The target is a helix-turn-helix protein from an unclassified Thermoactinomyces.

Target sequence: MDVFSERMKQLRIENGLTQQEVADVLEIDRKTVTGYESSGRMPQKPQVLIDIANLFDTTIDYLYGATDKVKK

Starting nanobody, numbered sequentially along the chain: EVQLQESGGGLVQAGGSLRLSCAASGRTISIATIGWFRQAPGKEREFVAEIHWRGGSTYYADSVKGRFTISRDNAKNTVYLQMNSLKPEDTAVYYCAAKNFKTMTYDYWGQGTQVTVSS

The predicted pose of the binder on its target:
């Protein structure tokens, strides 16, 4: 499991959200959220990654493992 | 769509305290940040404080640091502004607002609650 998949899943669970709820608010398919969390797939559009960081009040650096600091 | 309702405003003497509440409802998953703003008569609306909805990071305007505390009750979808050591200059209509995580702008606004600090 790579860092993005692990941190994406952890943030979702810590915030009490289902994969469907995250998919709905990001306007993407639930299977895409599952792919992020299980197979190390990355958002292809930079805006989706930015939206994920803003949704969870974190940084792209944290999501990709460049830092262990979850908040700015 | 997010709806916000302020409460807790009123009249208080200088040096006193007041606690404002901002109850959020609707599609609250879209909220990145809840902020408090205020507008005194004849003045532009100004930022007071904000709290990040999920991360809990806070930021305050210099004019209120050390006197005001913003907090969130996750179970109630409610944000509070504890206002201590109030001054006549704090008299204003206080608005809560919600920042949409997709735009990172304050898109949703409450109707406001009046705070009056008498000397």
């Amino acid at each position: 499991m790579d860092v993005f998949s692990e941190r994406m899943k952890q943030l979702r669970i810590e915030n009490g959200l289902t994969q469907q709820e995250v998919a709905d608010v990001l306007e993407i398919d639930r299977k895409t959220v599952t792919g992020y969390e299980s197979s190390g797939r990355m958002p292809q559009k930079p805006q989706v990654l930015i939206d994920i960081a803003n949704l969870f009040d974190t940084t792209i650096d944290y999501l990709y493992g460049a830092t262990d600091k979850v908040k700015k | 769509e997010v709806q916000l309702q302020e409460s807790g405003g009123g009249l208080v003497q200088a040096g006193g305290s007041l606690r404002l509440s901002c109850a959020a409802s609707g599609r609250t998953i879209s909220i990145a940040t809840i902020g408090w703003f205020r507008q005194a008569p004849g003045k532009e609306r100004e930022f007071v404080a904000e709290i990040h909805w999920r991360g809990g990071s806070t930021y305050y305007a210099d004019s209120v640091k050390g006197r005001f505390t913003i907090s969130r009750d996750n179970a109630k979808n409610t944000v509070y502004l504890q206002m201590n050591s109030l001054k006549p200059e704090d008299t204003a209509v206080y608005y809560c607002a919600a920042k949409n995580f997709k735009t990172m702008t304050y898109d949703y606004w409450g109707q406001g609650t009046q705070v009056t600090v008498s000397s």

All structures and shifts in binding described here are computed predictions, and none has been checked by experiment.

## Variant 1: Phe101 to Leu

Changing Phe101 to Leu in the binder's CDR3 is predicted to be beneficial. Phe lies against the target's helical residues Val25, Leu26, Asp51, Asn54 and Leu55, with a backbone hydrogen bond to Asn54. Leu keeps only the packing on Val25, Asn54 and Leu55.

Hydrogen bonds also rearrange elsewhere: some are lost, while the binder's His52 gains one to the target's Asn54 backbone and the binder's Ser57 engages the target's Asp57. The smaller side chain may let the binder settle differently. This variant becomes the template, the best design so far, on which further changes are made.

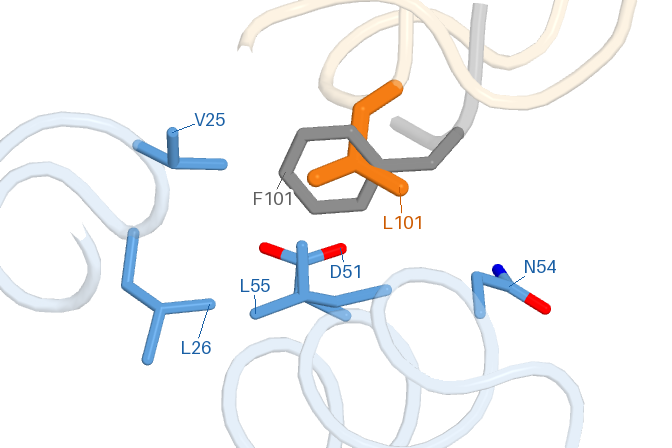
Phe101 to Leu, with the old side chain gray, the new one orange, and the target's Val25, Leu26, Asp51, Asn54 and Leu55 blue. Each close-up shows one of several predicted models, with close polar atoms joined by dashes; the discussion ignores those that don't recur across predictions.

## Variant 2: Gly56 to Lys

With Gly56 changed to Lys in CDR2, the binder is predicted to bind much more weakly. Gly only grazes the target's Asp57, and a positive charge might seem a good partner for that acid. However, the variant yields no reliable model of the complex. The loop may need glycine's small size or backbone freedom here.

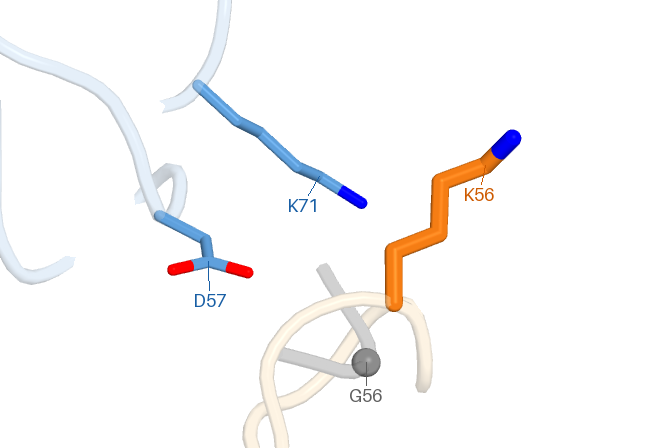
Gly56 to Lys, overlaid on the template's pose, beside the target's Asp57 and Lys71.

## Variant 3: Thr33 to Asn and Thr103 to Ser

Together, Thr33 to Asn in CDR1 and Thr103 to Ser in CDR3 are predicted to boost binding. Neither position touches the target consistently before or after, and the only other difference is that the binder's Ile29 loses its packing on the target's Val25. The contacts do not explain the gain, and neither change can be credited alone. Both enter the template.

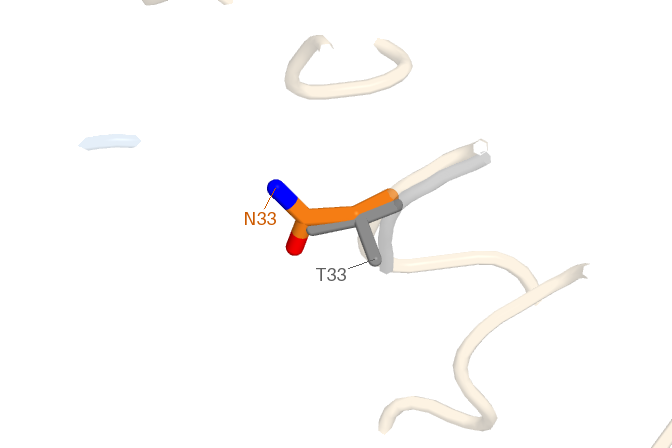
Thr33 to Asn, with no target residue near enough to be drawn.

## Variant 4: Leu101 to Ile and Lys102 to Ser

Pairing Leu101 to Ile with Lys102 to Ser is predicted to be deleterious. Ile still packs on the target's Val25 and Leu55, and touches Asp51 in place of Asn54. In the template, Lys102 rests against the target's Glu27 and forms a salt bridge with Asp51, whereas Ser makes no lasting contact. Losing the charge pair is a plausible cause, though this variant cannot separate the two changes.

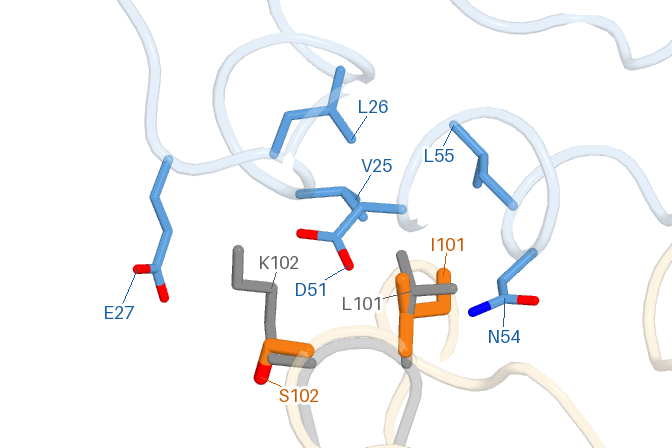
Leu101 to Ile and Lys102 to Ser, with the target's Val25, Glu27, Asp51 and Leu55.

## Variant 5: Leu101 to Phe

Returning Leu101 to Phe is predicted to diminish binding sharply. The ring keeps the target's Val25 and Leu55 and adds Leu26 and Asp51, but gives up Asn54. Next door, the binder's Lys102 comes away from the target's Glu27. Touching more residues need not mean a better fit, and the rigid ring may be too bulky for this patch.

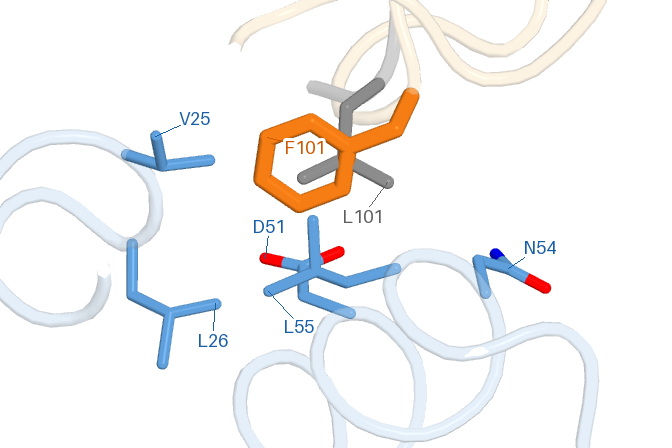
Leu101 to Phe among the target's Val25, Leu26, Asp51, Asn54 and Leu55.

## Variant 6: His52 to Asn

The CDR2 change His52 to Asn is far inferior by the score. His hydrogen-bonds to the backbone of the target's Asn54 and Asp57, and also packs on Asp57. With Asn, no binding arrangement is predicted with confidence. An amide can make hydrogen bonds too, so the reach and flat surface of the imidazole ring are probably what matter.

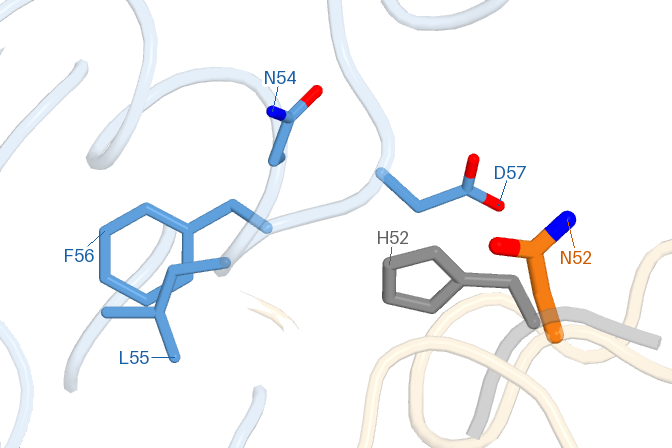
His52 to Asn near the target's Asn54, Leu55, Phe56 and Asp57.

## Variant 7: Arg27 to Pro and Ser57 to Gly

A variant combining Arg27 to Pro in CDR1 with Ser57 to Gly in CDR2 is predicted to bind far more weakly. Arg27 only brushes the target's Asp24 and Val25, while Ser57 hydrogen-bonds to the target's Asp57 through both backbone and side chain. The variant has no dependable pose. Gly removes a bonding hydroxyl and Pro restricts the backbone, so either could be responsible.

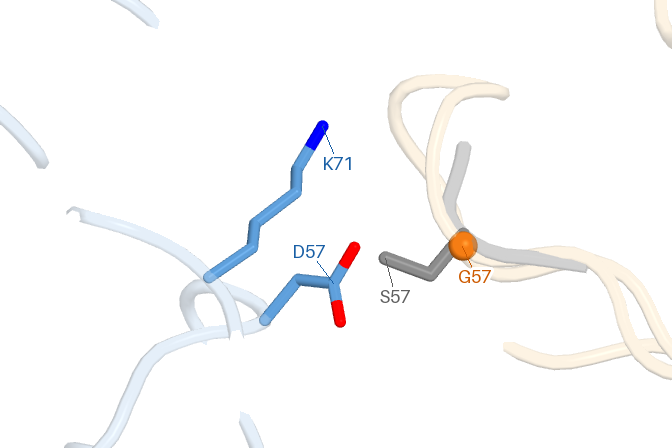
Ser57 to Gly, overlaid on the template's pose, with the target's Asp57 and Lys71.

## Variant 8: Leu101 to Gln

Leu101 to Gln is predicted to diminish binding. Gln keeps contact with the target's Val25 and Leu55, loses Asn54, and adds a hydrogen bond to the Asp51 backbone. That bond may not repay the cost of taking a polar amide out of water and placing it beside hydrophobic side chains.

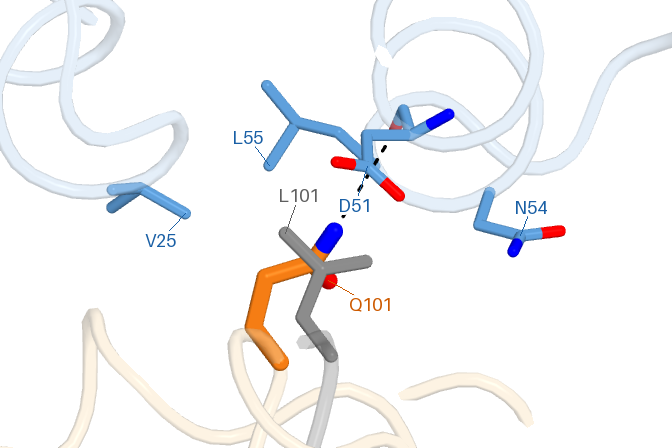
Leu101 to Gln with the target's Val25, Asp51, Asn54 and Leu55.

## Variant 9: Leu101 to Tyr

When Leu101 becomes Tyr, the binder is predicted to bind more weakly. Tyr spreads over the target's Val25, Leu26, Asp51 and Leu55, hydrogen-bonds to the Val25 backbone, and uses its own backbone to bond with Asn54. The binder's Lys102 also gains a salt bridge to the target's Glu27. These polar links may explain why Tyr costs less than Phe, but an aromatic ring again appears to suit the site less well than Leu.

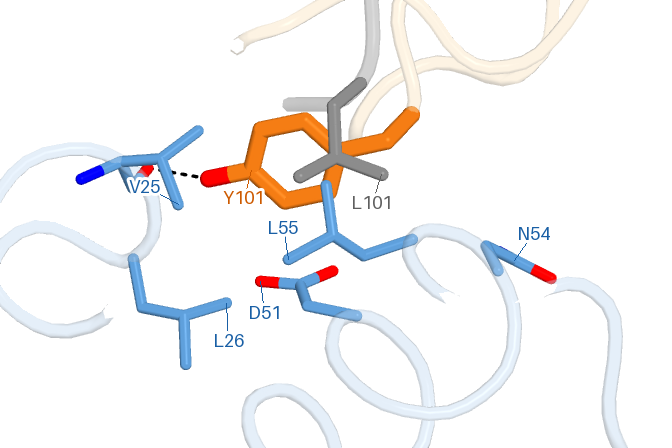
Leu101 to Tyr against the target's Val25, Leu26, Asp51, Asn54 and Leu55.

## Variant 10: Gly55 to Asn

Replacing Gly55 with Asn in CDR2 is predicted to be strongly deleterious. The Gly backbone hydrogen-bonds to the target's Lys71, while the Asn variant cannot be placed on the target with confidence. Adding a side chain may alter the local shape that presents this backbone to Lys71.

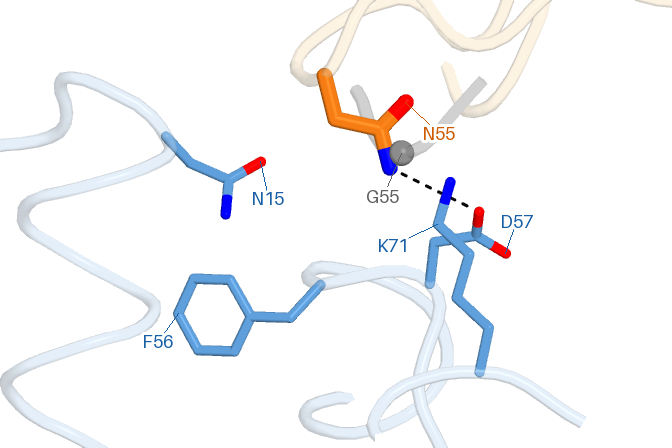
Gly55 to Asn near the target's Asn15, Phe56, Asp57 and Lys71.

## Variant 11: Ser57 to Arg

Ser57 to Arg is predicted to diminish binding greatly. Arg forms a salt bridge with the target's Asp57, packs on Lys71 and Lys72, and hydrogen-bonds to the Lys72 backbone. In exchange, both of serine's hydrogen bonds to Asp57 disappear. The close serine pairing seems to be worth more than these new contacts, which also bring a positive charge near two lysines.

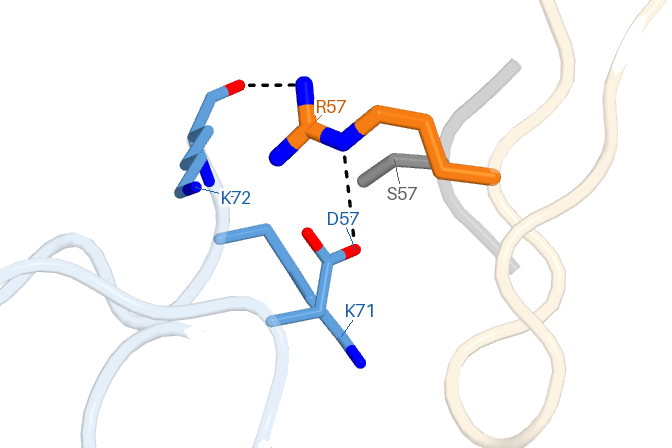
Ser57 to Arg with the target's Asp57, Lys71 and Lys72.

## Variant 12: Leu101 to Val

With Leu101 changed to Val, the binder is predicted to bind more tightly. Val retains the target's Val25 and Leu55 and trades Asn54 for Asp51. Other binder residues gain contacts with the target: Arg27 hydrogen-bonds to the Asp24 backbone, Ile29 packs on Val25, and Lys102 reaches Leu26. A compact hydrophobic side chain may cover the patch while letting its neighbors approach. This variant is the new template.

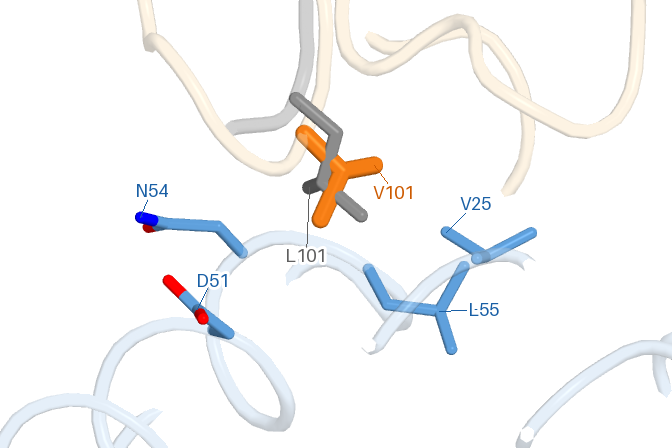
Leu101 to Val among the target's Val25, Asp51, Asn54 and Leu55.

## Variant 13: Val101 to Phe and Ser103 to Thr

Restoring two starting residues, Val101 to Phe and Ser103 to Thr, is far inferior by the score. Phe adds the target's Leu26 and Asn54 to valine's contacts, while the binder's Lys102 loses Leu26 and gains a salt bridge to Glu27. Position 103 stays clear of the target. The result agrees with the earlier penalty for Phe alone, although Thr may contribute.

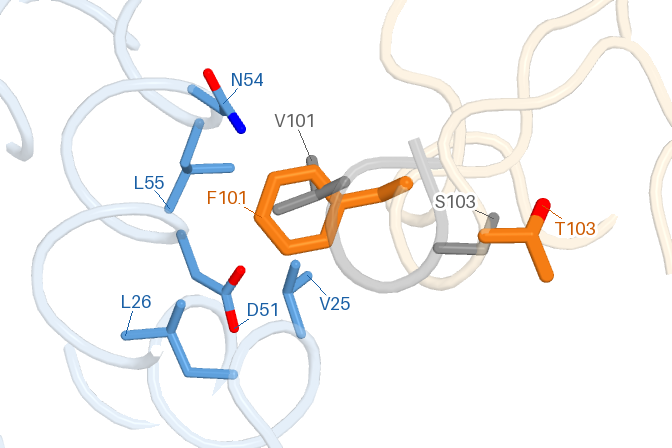
Val101 to Phe and Ser103 to Thr, with the target's Val25, Leu26, Asp51, Asn54 and Leu55.

## Variant 14: Val101 to Ala

Val101 to Ala is predicted to be highly deleterious. Where Val packs on the target's Val25, Asp51 and Leu55, Ala scarcely reaches Val25. The binder's Arg27 and Lys102 also lose their contacts with the target's Asp24 and Leu26, respectively. Shrinking this side chain helps only up to a point, as a lone methyl group probably leaves the patch unfilled.

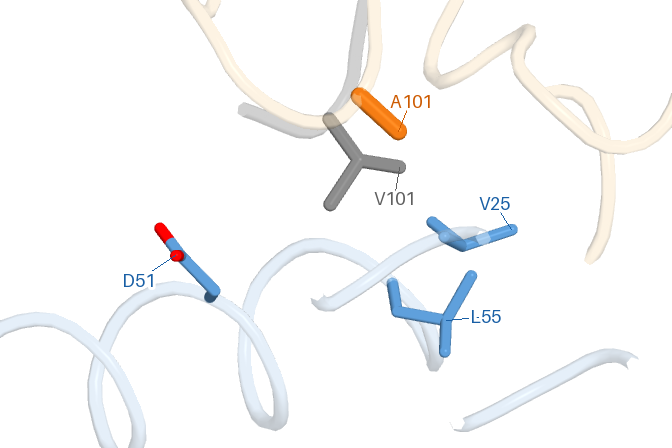
Val101 to Ala beside the target's Val25, Asp51 and Leu55.

## Variant 15: Arg27 to Ser

Changing Arg27 to Ser is predicted to be neutral. The hydrogen bond to the target's Asp24 backbone is lost and Ser makes no regular contact, while the binder's Arg54 picks up packing on the target's Leu17. The Asp24 bond comes and goes among variants and seems to contribute little. The template keeps Arg.

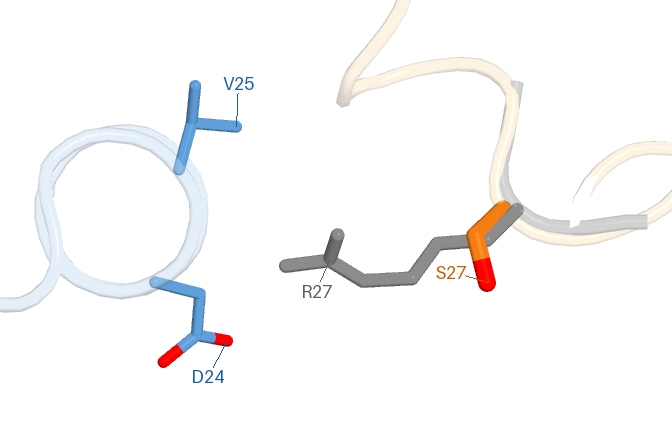
Arg27 to Ser near the target's Asp24 and Val25.

## Variant 16: Ile29 to Tyr

Ile29 to Tyr in CDR1 leaves predicted binding about the same. Both side chains pack on the target's Glu21 and Val25. Among small shifts elsewhere, the binder's Arg54 exchanges packing on the target's Leu55 for a hydrogen bond to its backbone. This site apparently has room for a ring but gains nothing from it, and Ile stays.

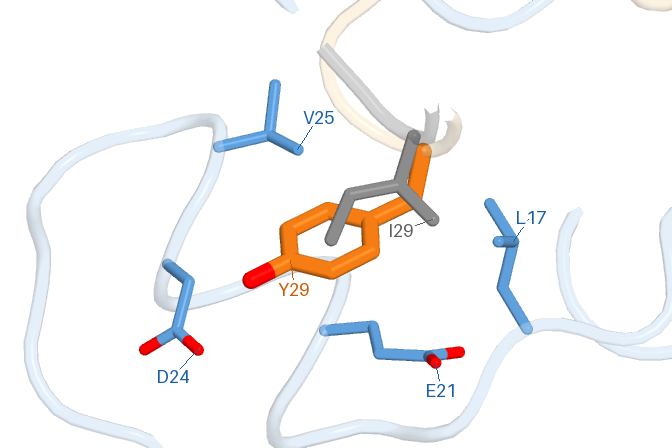
Ile29 to Tyr with the target's Leu17, Glu21, Asp24 and Val25.

## Variant 17: Lys102 to Gly

Lys102 to Gly is predicted to diminish binding. Lys packs on the target's Leu26 and Glu27 and forms a salt bridge with Asp51, whereas Gly only just touches Asp51. This single change supports the suspicion raised by variant 4, that a long, positive side chain is useful between these acidic residues.

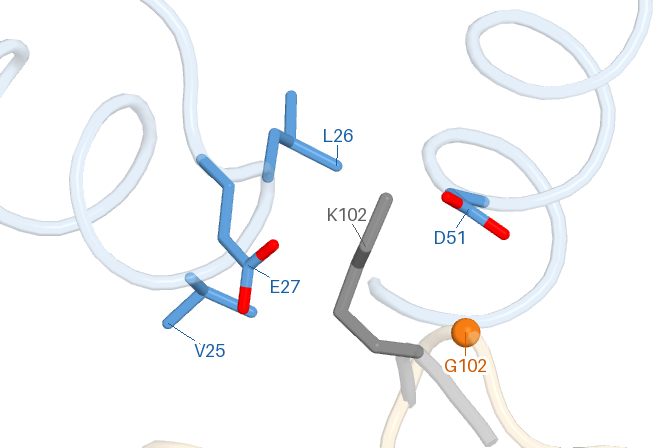
Lys102 to Gly near the target's Val25, Leu26, Glu27 and Asp51.

## Variant 18: Ser57 to Ala

Changing Ser57 to Ala is predicted to make the binder bind much more weakly. The backbone hydrogen bond to the target's Asp57 survives, but the side-chain bond is gone, and no other contact changes. Since Ala is simply Ser without its hydroxyl, the comparison points directly to that group's importance.

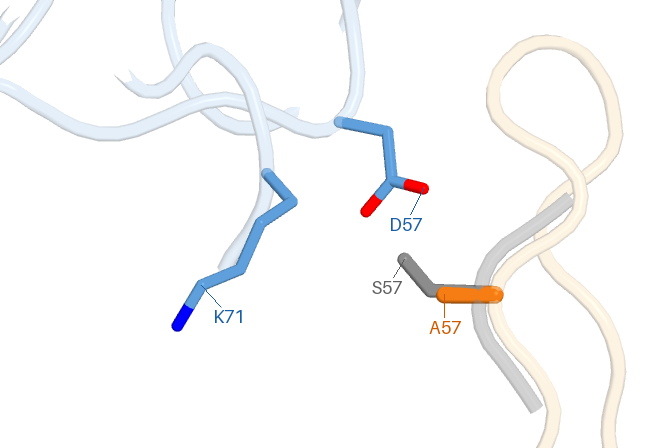
Ser57 to Ala beside the target's Asp57 and Lys71.

## Variant 19: Ser30 to Phe and Gly55 to Asn

Combining Ser30 to Phe in CDR1 with Gly55 to Asn is far inferior by the score. Phe packs on the target's Val25, which Ser hardly reaches. Asn hydrogen-bonds to the target's Asp57 but forfeits glycine's backbone bond to Lys71. The binder's His52 and Arg54 also lose their respective contacts with the target's Asn54 and Leu55. Gly55 to Asn carried a large predicted penalty alone, making it the likelier cause, and the separate effect of Phe30 is unknown.

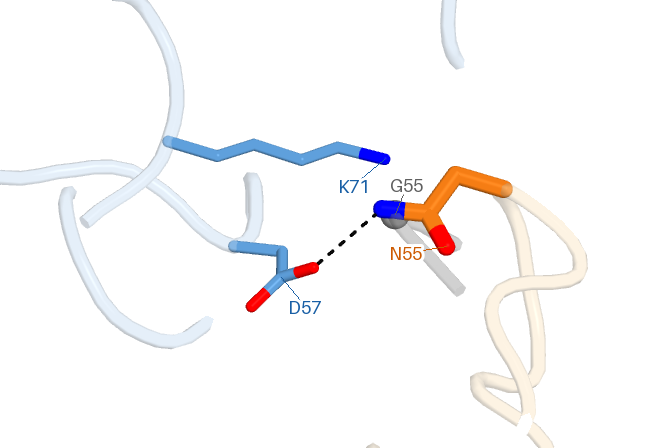
Gly55 to Asn with the target's Asp57 and Lys71.

## The final design

The best design overall is variant 12, which differs from the start by Thr33 to Asn, Phe101 to Val and Thr103 to Ser. It is predicted to bind far more tightly than the starting nanobody, and its interface is modelled with confidence.

Final sequence: EVQLQESGGGLVQAGGSLRLSCAASGRTISIANIGWFRQAPGKEREFVAEIHWRGGSTYYADSVKGRFTISRDNAKNTVYLQMNSLKPEDTAVYYCAAKNVKSMTYDYWGQGTQVTVSS

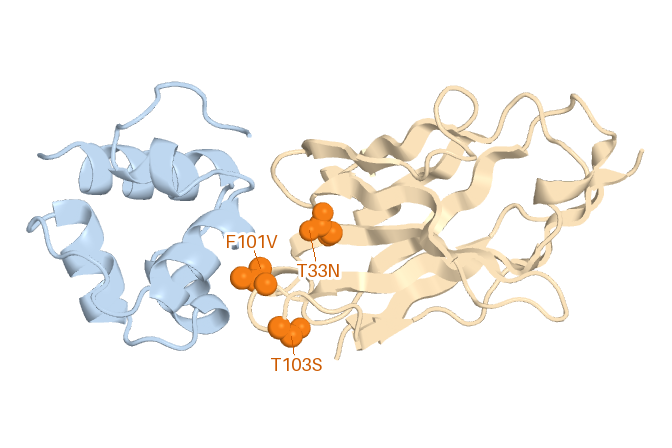
The whole final complex, with the target pale blue, the binder pale orange, and side chains that differ from the start as orange spheres.

## What the target favors

On the helical patch around the target's Val25 and Leu55, the predictions favor a compact hydrophobic side chain at binder position 101. Val does best, ahead of Leu, while aromatic rings, polar Gln and tiny Ala are best avoided. Beside it, they favor a long, positive Lys102 that pairs with the target's Asp51 and lies along Leu26 and Glu27.

Around the target's Asn54, Asp57 and Lys71, the predictions favor leaving CDR2 intact: the ring of His52, glycines at 55 and 56, and the hydroxyl of Ser57. Every variant altering these residues carries a large predicted penalty, even those that offer Asp57 a positive charge.

CDR1 appears more tolerant, accepting Ser at 27 or Tyr at 29 without predicted gain. Asn33 and Ser103 are favored as a pair, for reasons the contacts do not reveal. The binder's Arg54 and Met104 also touch the target but remain untested. Overall, the predictions favor side chains of the right size and well-placed polar groups over simply adding contacts.